# Reshaping a Minibinder Against a DUF3558 Domain

The target is the DUF3558 domain-containing protein from Virgisporangium aliadipatigenens, possibly one domain of it, and the binder is a 65-residue minibinder. Every structure here is a computed model, and every verdict on binding comes from a predicted score of the interface, not from an experiment.

Target sequence: MLTLLALAACSEPEPSAPSTKDNAPVASAPASEPARHPPAPSGPTPAAAAGKSVPTCTKGLAFDLAKDWKPRPVPDDTKEFDVAGNHPVCEVDGKPAGLIGFMRVYVSPKQPQAALEAQVGTAKATYSEVTVGRAAGVEAVWTDTKGAPVRAFAVQGGTGSVLLVWGGLDAEEHEGGRPAYELAKRTAVPL

Starting binder sequence: MKLKEIKRKIKKLWKKYEDEIDLRAEDIFTAKVGGEEHTMILFKDLYGNKYIWDANTDELVKLPQ

Modelled complex:
């Protein structure tokens, strides 16, 4: 009876809107490269407070942490949370912010799109080109087998990729943690 | 059991153990206990320990390695 809790049922892939060659990618958002120093978080609520680099998440990805979210190290030798070849290196816990879920950072030997597809598994996801910090990346949005939304971004790092995944227990929890996810996406730097 | 009630009970459970065990909810499922369906949560920690929490009875049991 052990079922992966994040696997979504079939959500339709959002197929359209592949960037054409000449248009600026809409998903790249205004947070391209111009920000010199302070990536000012533009989150809508208190959970999007000014962040700081999280020392325990310096494996794979550095990013700003939303207010009250708590970083947790992942021991190097644990395989308990591997997902299809993606290996977790850091968690950020939403419990102190009143949420049930956590964000998890993975490293993968696969390139970003393939690593996201591995994370999504058999579910149907909508994939988008997005800006991750100052780099081009990809994002997937899908529904797990219990009907809860999940999203993740991936960006190239080292010879493979780094991912950050956010799910929550249901749609309410997912939306509650969205600002922290978006802050991380806006400020992320692969290591 | 309704998801709203499950979430409320999980938050109470976490408060109870916040200084002892850093539980991560990894799976939710139903199981029959005495002919009734109970909602269960598989928790794990970062060291490989596993726990089953029965949301109906509020019992948390550590699984053997």
């Amino acid at each position: 009876m052990l079922t992966l809790l994040a696997l979504a049922a079939c959500s339709e892939p959002e197929p359209s809107a592949p960037s054409t060659k000449d248009n600026a990618p809409v998903a790249s958002a205004p947070a391209s490269e111009p920000a010199r120093h302070p990536p000012a978080p533009s989150g809508p609520t208190p959970a999007a407070a000014a962040g700081k680099s999280v020392p325990t998440c310096t494996k794979g990805l550095a990013f700003d942490l939303a207010k009250d979210w708590k970083p947790r190290p992942v021991p190097d030798d644990t395989k308990e949370f591997d997902v299809a070849g993606n290996h977790p290196v850091c968690e950020v816990d939403g419990k102190p912010a009143g949420l049930i879920g956590f964000m998890r950072v993975y490293v993968s030997p696969k390139q970003p799109q393939a690593a996201l597809e591995a994370q999504v598994g058999t579910a149907k996801a909508t994939y988008s080109e997005v800006t991750v910090g100052r780099a081009a990346g990809v994002e997937a949005v899908w529904t797990d087998t219990k009907g809860a939304p999940v999203r993740a971004f991936a960006v190239q790092g080292g010879t493979g990729s780094v991912l950050l995944v956010w799910g929550g227990l249901d749609a309410e929890e997912h939306e509650g943690g969205r600002p922290a996810y978006e802050l991380a996406k806006r400020t992320a730097v692969p290591l | 059991m309704k998801l709203k009630e499950i979430k409320r009970k999980i938050k109470k459970l976490w408060k109870k153990y916040e200084d002892e065990i850093d539980l991560r909810a990894e799976d939710i499922f139903t199981a029959k206990v005495g002919g009734e369906e109970h909602t269960m949560i598989l928790f794990k920690d970062l060291y490989g320990n596993k726990y089953i929490w029965d949301a109906n009875t509020d019992e948390l049991v550590k699984l053997p390695q």

## The first strand, near Phe81 and Arg104 of the target

The first design carries two substitutions, glutamate 26 to arginine and leucine 42 to glutamate. In the starting binder, Glu26 sits on the first strand, lies against the target's Phe81 and forms a salt bridge with its Arg104. Leu42, on the second strand, has no lasting contact with the target. The predicted effect of the pair on binding, judged against the starting binder, is neutral, so the starting binder remains the working design. Arg26 now sits near Arg104, a pairing of like charges that should be unfavorable, and Glu42 still touches nothing. The binder also shifts on the target, and contacts made by Leu3, Lys44 and Leu46 are lost. These contacts don't explain why the prediction holds steady.

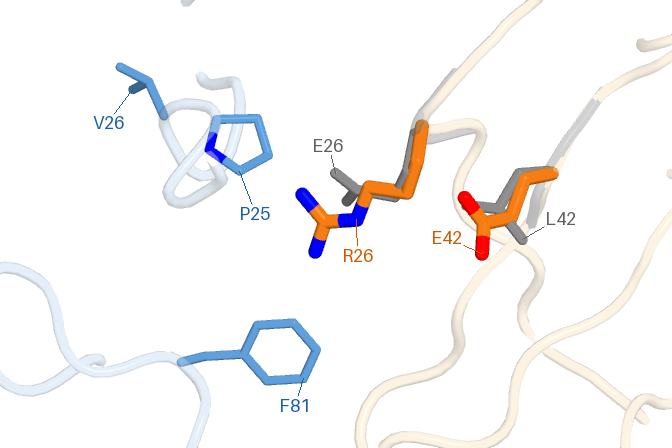
Glutamate 26 to arginine and leucine 42 to glutamate, with the old side chains in gray, the new ones in orange and the target's Pro25, Val26 and Phe81 in blue. The close-ups each come from a single predicted structure, whose polar contacts are dashed; the text follows the consensus of the predictions, so the two can differ.

The next design again changes position 26, this time glutamate to methionine, along with tyrosine 47 to asparagine. Tyr47 sits in the loop after the second strand, against the target's Pro75. After these two substitutions, the binder is predicted to hold on to the target about as tightly as the working design does, and neither is kept. Met26 gives up both Phe81 and Arg104 for a slight touch on Leu169, and Asn47 makes no lasting contact. The binder shifts, and its Lys11 picks up a salt bridge with the target's Glu173, which may offset part of the loss.

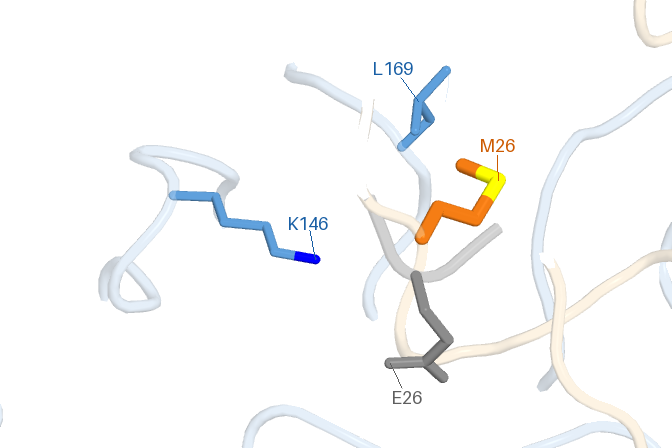
Glutamate 26 to methionine, with the target's Lys146 and Leu169.

## The first helix, facing Gly98 and Ile100

Lysine 11 to tyrosine is a single substitution on the first helix. The lysine side chain hydrogen-bonds to the target's backbone at Gly98 and lies against Ile100. Computationally, the binder carrying Tyr11 is predicted to bind comparably to the working design, which stays unchanged. Tyrosine is also able to hydrogen-bond, and its side chain reaches the backbone of both Gly98 and Leu99. Meanwhile Lys7 loses its contact with Leu169 and its salt bridge with Glu172, and Glu26 comes away from Phe81. Local gains and losses elsewhere probably cancel.

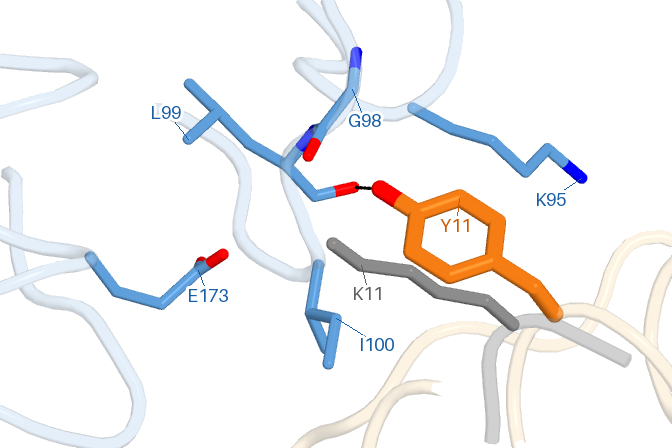
Lysine 11 to tyrosine, with the target's Lys95, Gly98, Leu99, Ile100 and Glu173.

One turn further along the helix, tryptophan 14 lies against the target's Lys95 and Ile100. This design changes it to isoleucine and also changes alanine 25, on the first strand and out of contact, to methionine. Here is what the pair does to the binder: it is predicted to leave affinity unchanged, and the working design stands. Ile14 keeps Lys95 but loses Ile100, while Met25 reaches Ile100 and Leu169 as the binder shifts. The likely reading is that greasy contact has moved from one position to another without much net change.

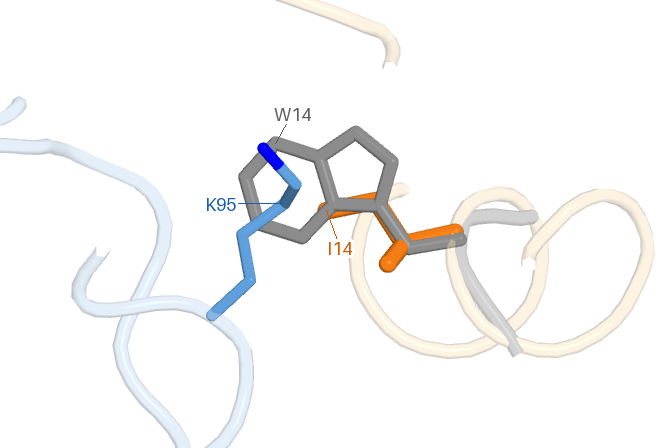
Tryptophan 14 to isoleucine, with the target's Lys95.

## The second strand and its loop, near Pro75

Lysine 44 to glutamine and leucine 46 to phenylalanine come together. Lys44, on the second strand, forms a salt bridge with the target's Glu80 and lies against Phe81. Leu46, in the loop that follows, rests on Pro75 and Phe81. The predicted effect of this pair on binding, judged against the working design, is neutral, and neither substitution is carried forward. Gln44 still touches Phe81 but, being uncharged, can't form the salt bridge. Phe46 keeps Pro75 and trades Phe81 for Arg72. The binder shifts, and Glu26 loses Phe81 too. New contact at Arg72 may make up for what is lost.

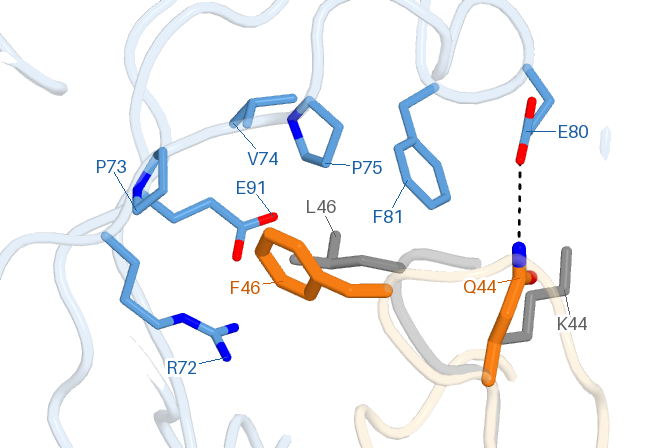
Leucine 46 to phenylalanine and lysine 44 to glutamine, with the target's Arg72, Pro73, Val74, Pro75, Glu80, Phe81 and Glu91.

## The first helix again, from Lys95 to Asp170

Here tryptophan 14, still against Lys95 and Ile100, becomes phenylalanine, with nothing else altered. After this substitution, the binder is predicted to hold on to the target more tightly than the working design does, so Phe14 is carried forward. The new ring touches the same two target residues, while Lys7, Glu26 and Leu46 each lose a contact elsewhere. The contact list alone doesn't account for the gain. One inference is that the smaller ring keeps the aromatic surface with less bulk to accommodate.

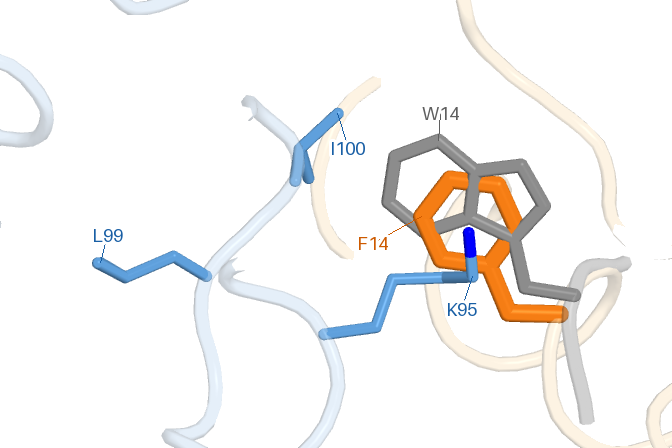
Tryptophan 14 to phenylalanine, with the target's Lys95, Leu99 and Ile100.

Near the start of the same helix, leucine 3 lies against the target's Leu169 and Asp170. The substitution is leucine 3 to methionine, again alone. Computationally, the binder carrying Met3 is predicted to bind favorably compared with the working design, and it becomes the new one. The modelled contact is narrower, with Asp170 kept and Leu169 lost as the binder shifts, so contacts don't explain the improvement. Methionine's longer, more flexible side chain may simply adapt better here.

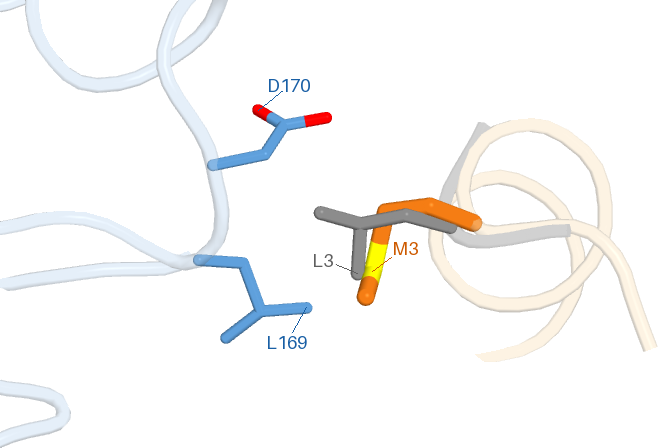
Leucine 3 to methionine, with the target's Leu169 and Asp170.

## The loop into the first strand, from Lys95 to Arg72

Leucine 23 to valine is paired with leucine 60 to alanine. Leu23 sits in the loop leading into the first strand, where its backbone hydrogen-bonds to the target's Lys95. Leu60, on the fourth strand, makes no lasting contact with the target. Here is what the pair does to this binder: it is predicted to lower affinity, and the working design is kept. The binder takes up a different placement, in which Val23 has only a slight contact with Lys95 and the backbone hydrogen bond is gone. Both changes remove greasy bulk, which may disturb the binder's own packing, but the two aren't tested apart.

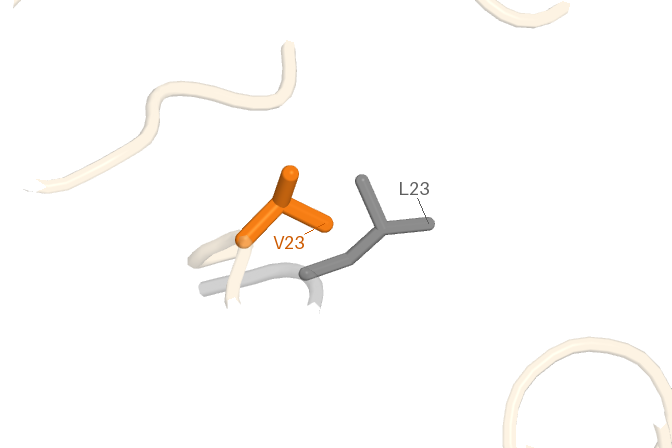
Leucine 23 to valine, with no target residue close enough to be drawn.

Next door, arginine 24 begins the first strand. It forms a salt bridge with the target's Glu91 and touches Phe102, but it also sits near Arg72, a like charge. This design changes arginine 24 to tyrosine and tyrosine 47, now out of contact, to tryptophan. The predicted effect of the two on binding, judged against the working design, is an improvement, and both are carried forward. Tyr24 lies against Arg72, Asp93 and Phe102 and hydrogen-bonds to Asp93. Trp47 still touches nothing, and Leu46 gains contact with Arg72 as the binder shifts. Removing the positive charge beside Arg72 likely helps, though the pair's shares can't be separated.

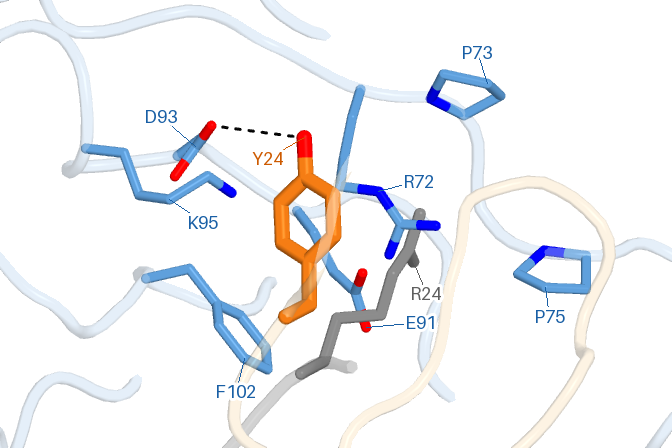
Arginine 24 to tyrosine, with the target's Arg72, Pro73, Pro75, Glu91, Asp93, Lys95 and Phe102.

## The turn facing Pro75 and Asp77

Tryptophan 47 to phenylalanine is combined with glycine 48 to lysine. Trp47 has no lasting contact, and Gly48, at the start of the third strand, only grazes the target's Pro75. After these substitutions, the binder is predicted to hold on to the target more tightly than the working design does, and both are kept. Phe47 remains out of contact. Lys48 rests on Pro75 and forms a salt bridge with Asp77, while the binder shifts slightly in its placement. Opposite charges meeting at Asp77 offer a plausible reason, but no design tests Lys48 without Phe47.

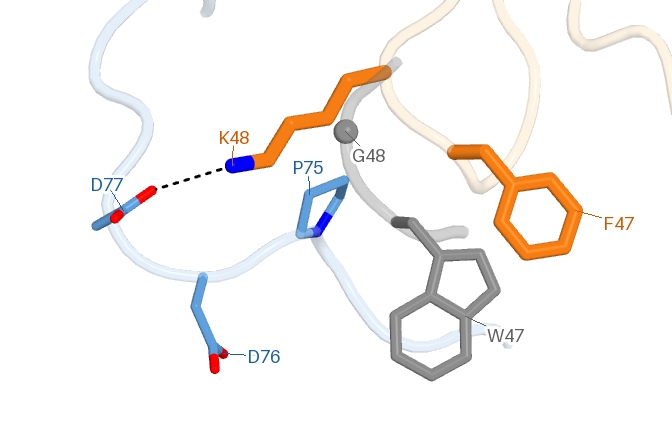
Glycine 48 to lysine and tryptophan 47 to phenylalanine, with the target's Pro75, Asp76 and Asp77.

## The first strand beside Lys146, and the second strand beside Glu91

Isoleucine 28 to glutamate is a single change on the first strand. Ile28 lies against the target's Lys146 and Leu169, and its backbone hydrogen-bonds to Lys146. Computationally, the binder carrying Glu28 is predicted to bind unfavorably compared with the working design, which is retained. The backbone hydrogen bond survives, but the side chain's contacts with Lys146 and Leu169 disappear. The binder shifts, and Lys48 comes off Pro75. A charged side chain is probably a poor replacement for greasy contact beside Leu169.

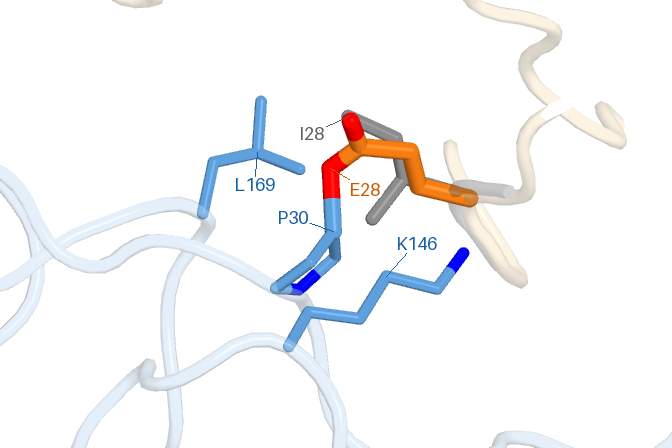
Isoleucine 28 to glutamate, with the target's Pro30, Lys146 and Leu169.

Lysine 44 to arginine swaps one positive charge for another on the second strand. In the working design, Lys44 touches the target's Phe81 and forms a salt bridge with Glu91, with Arg104 close by. Here is what this substitution does to the binder: it is predicted to keep affinity unchanged, so Lys44 stays. Arg44 retains the salt bridge and the nearby like charge but loses Phe81. With the shift, Tyr24 gains a hydrogen bond to Arg72, and Lys50 loses contact with Glu80. Conserving the charge probably explains much of the steadiness.

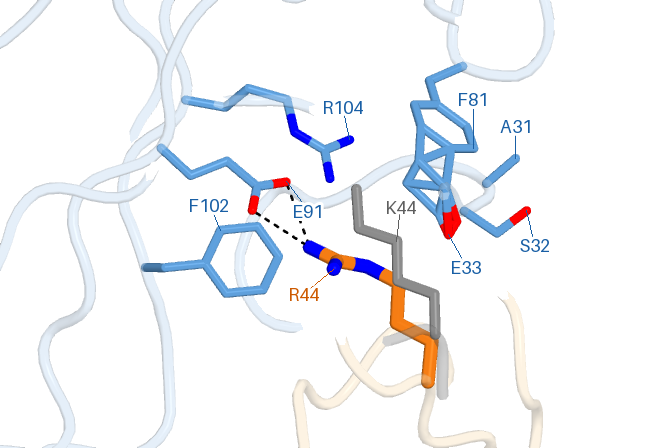
Lysine 44 to arginine, with the target's Ala31, Ser32, Glu33, Phe81, Glu91, Phe102 and Arg104.

## The patch around Arg72 and Phe102

Tyrosine 24 to methionine is made together with leucine 46 to glutamate. Tyr24 lies against the target's Arg72, Asp93 and Phe102, and Leu46 against Arg72. The predicted effect of the pair on binding, judged against the working design, is an improvement, and both substitutions are carried forward. Met24 touches the same three residues as tyrosine did. Glu46 has only slight contact with Arg72 and Pro75, and the binder shifts. A negative charge near Arg72 may contribute, but the two effects remain entangled.

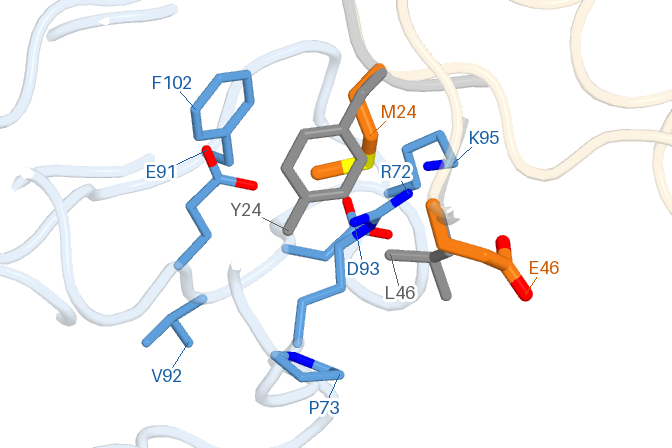
Tyrosine 24 to methionine and leucine 46 to glutamate, with the target's Arg72, Pro73, Glu91, Val92, Asp93, Lys95 and Phe102.

Another design changes phenylalanine 14 to leucine and methionine 24 to glutamate. Phe14 lies against Lys95 and Ile100, and Met24 holds its contacts with Arg72, Asp93 and Phe102. After the two substitutions, the binder is predicted to hold on to the target more loosely than the working design does, and neither is kept. Leu14 loses Ile100. Glu24 gains a salt bridge with Arg72 but sits near the target's Glu91 and Asp93. Repulsion from those like charges may outweigh the new attraction, although the loss at position 14 could matter as well.

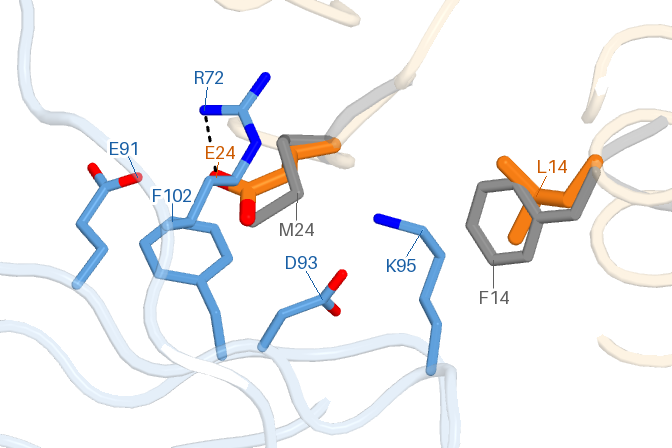
Methionine 24 to glutamate and phenylalanine 14 to leucine, with the target's Arg72, Glu91, Asp93, Lys95 and Phe102.

## The first strand, from Lys95 to Arg104

Glutamate 26 to leucine is tested alone. In the working design, Glu26 again touches Phe81 and forms a salt bridge with Arg104, despite the target's Glu91 nearby. Computationally, the binder carrying Leu26 is predicted to bind unfavorably compared with the working design, which stands. Leu26 keeps Phe81 but can't pair with Arg104. The binder shifts, and Lys50 loses its contact with Glu80. The lost salt bridge is a reasonable explanation in this version of the binder, even though earlier replacements at position 26 came out neutral.

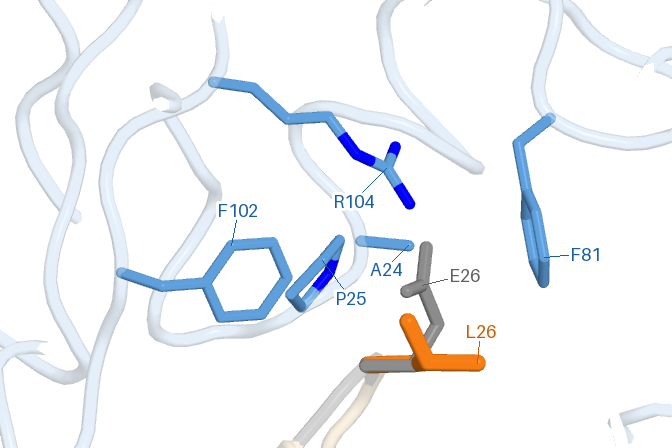
Glutamate 26 to leucine, with the target's Ala24, Pro25, Phe81, Phe102 and Arg104.

Methionine 24 to tyrosine is joined by aspartate 45 to glutamate. Met24 is in contact with Arg72, Asp93 and Phe102, while Asp45, at the end of the second strand, only brushes Arg72. Here is what the pair does to this binder: it is predicted to lower affinity greatly, and the working design is unchanged. The model no longer places the binder reliably, so there are no new contacts to interpret. Tyrosine was compatible with good predicted binding at this position earlier, before Glu46 was present, so the cause is unclear.

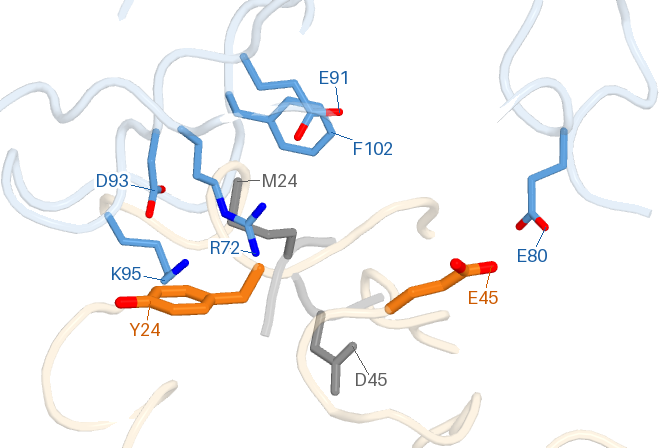
Methionine 24 to tyrosine and aspartate 45 to glutamate, with the target's Arg72, Glu80, Glu91, Asp93, Lys95 and Phe102.

Leucine 23 to isoleucine and glutamate 26 to aspartate form another pair. Leu23 offers its backbone hydrogen bond to Lys95, and Glu26 reaches both Phe81 and Arg104. The predicted effect of the pair on binding, judged against the working design, is a large reduction, and neither is kept. Ile23 retains the hydrogen bond and Asp26 the salt bridge, but Phe81 is lost. The binder shifts, and Lys50 again leaves Glu80. Aspartate's shorter side chain may account for the missing Phe81 contact, though such a large drop isn't fully explained by it.

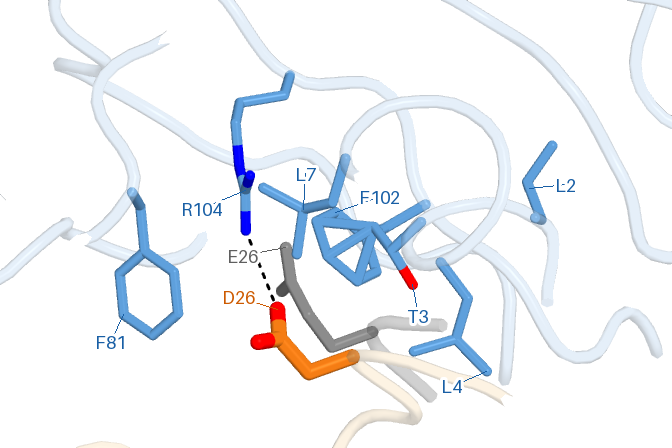
Glutamate 26 to aspartate, with the target's Leu2, Thr3, Leu4, Leu7, Phe81, Phe102 and Arg104.

The best design overall is therefore the one that adopted Met24 and Glu46, along with Met3, Phe14, Phe47 and Lys48 from earlier steps. It is predicted to bind far better than the starting binder, and its modelled interface is confident.

Final binder sequence: MKMKEIKRKIKKLFKKYEDEIDLMAEDIFTAKVGGEEHTMILFKDEFKNKYIWDANTDELVKLPQ

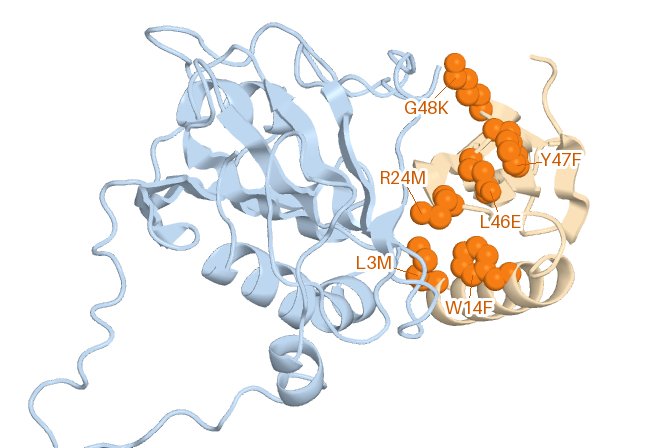
The whole final complex, with the target in pale blue, the binder in pale orange and the side chains that differ from the start as orange spheres.

## What this target wants from a binder

The predictions favor a first helix that presents greasy side chains to the target's Ile100 and Leu169, with lysines reaching the acidic residues around them. Phenylalanine is the best choice seen at position 14: it improves on tryptophan, while isoleucine and leucine, each tested with a partner, bring no gain. Methionine is favored over leucine at position 3. Position 11 accepts lysine or tyrosine, both able to hydrogen-bond to the target's backbone.

On the first strand, position 24 faces a mixed patch of Arg72, Glu91, Asp93 and Phe102. An uncharged side chain that can lie against it, such as methionine, is favored, since either charge meets a like charge there. Tyrosine served at one stage but not in the final setting. Position 26 is best left as glutamate in the mature design, where it serves both Phe81 and Arg104. Position 28 calls for a greasy residue such as isoleucine, and glutamate should be avoided. Leucine is the safer choice at position 23, although both alternatives were tested alongside other changes.

Around the turn, lysine at 48 is well placed for Asp77, and glutamate at 46 is compatible with Arg72, but neither has been credited alone. Position 44 tolerates lysine, arginine and perhaps glutamine. Position 47 has no lasting contact in the later designs, so its preference remains open.

The broad lesson is to match charge where the target offers a clear partner, keep greasy contacts greasy, and avoid placing a full charge in a patch that holds both signs. A substitution's value can also change as the rest of the binder changes, so a neutral result early on is not a lasting license.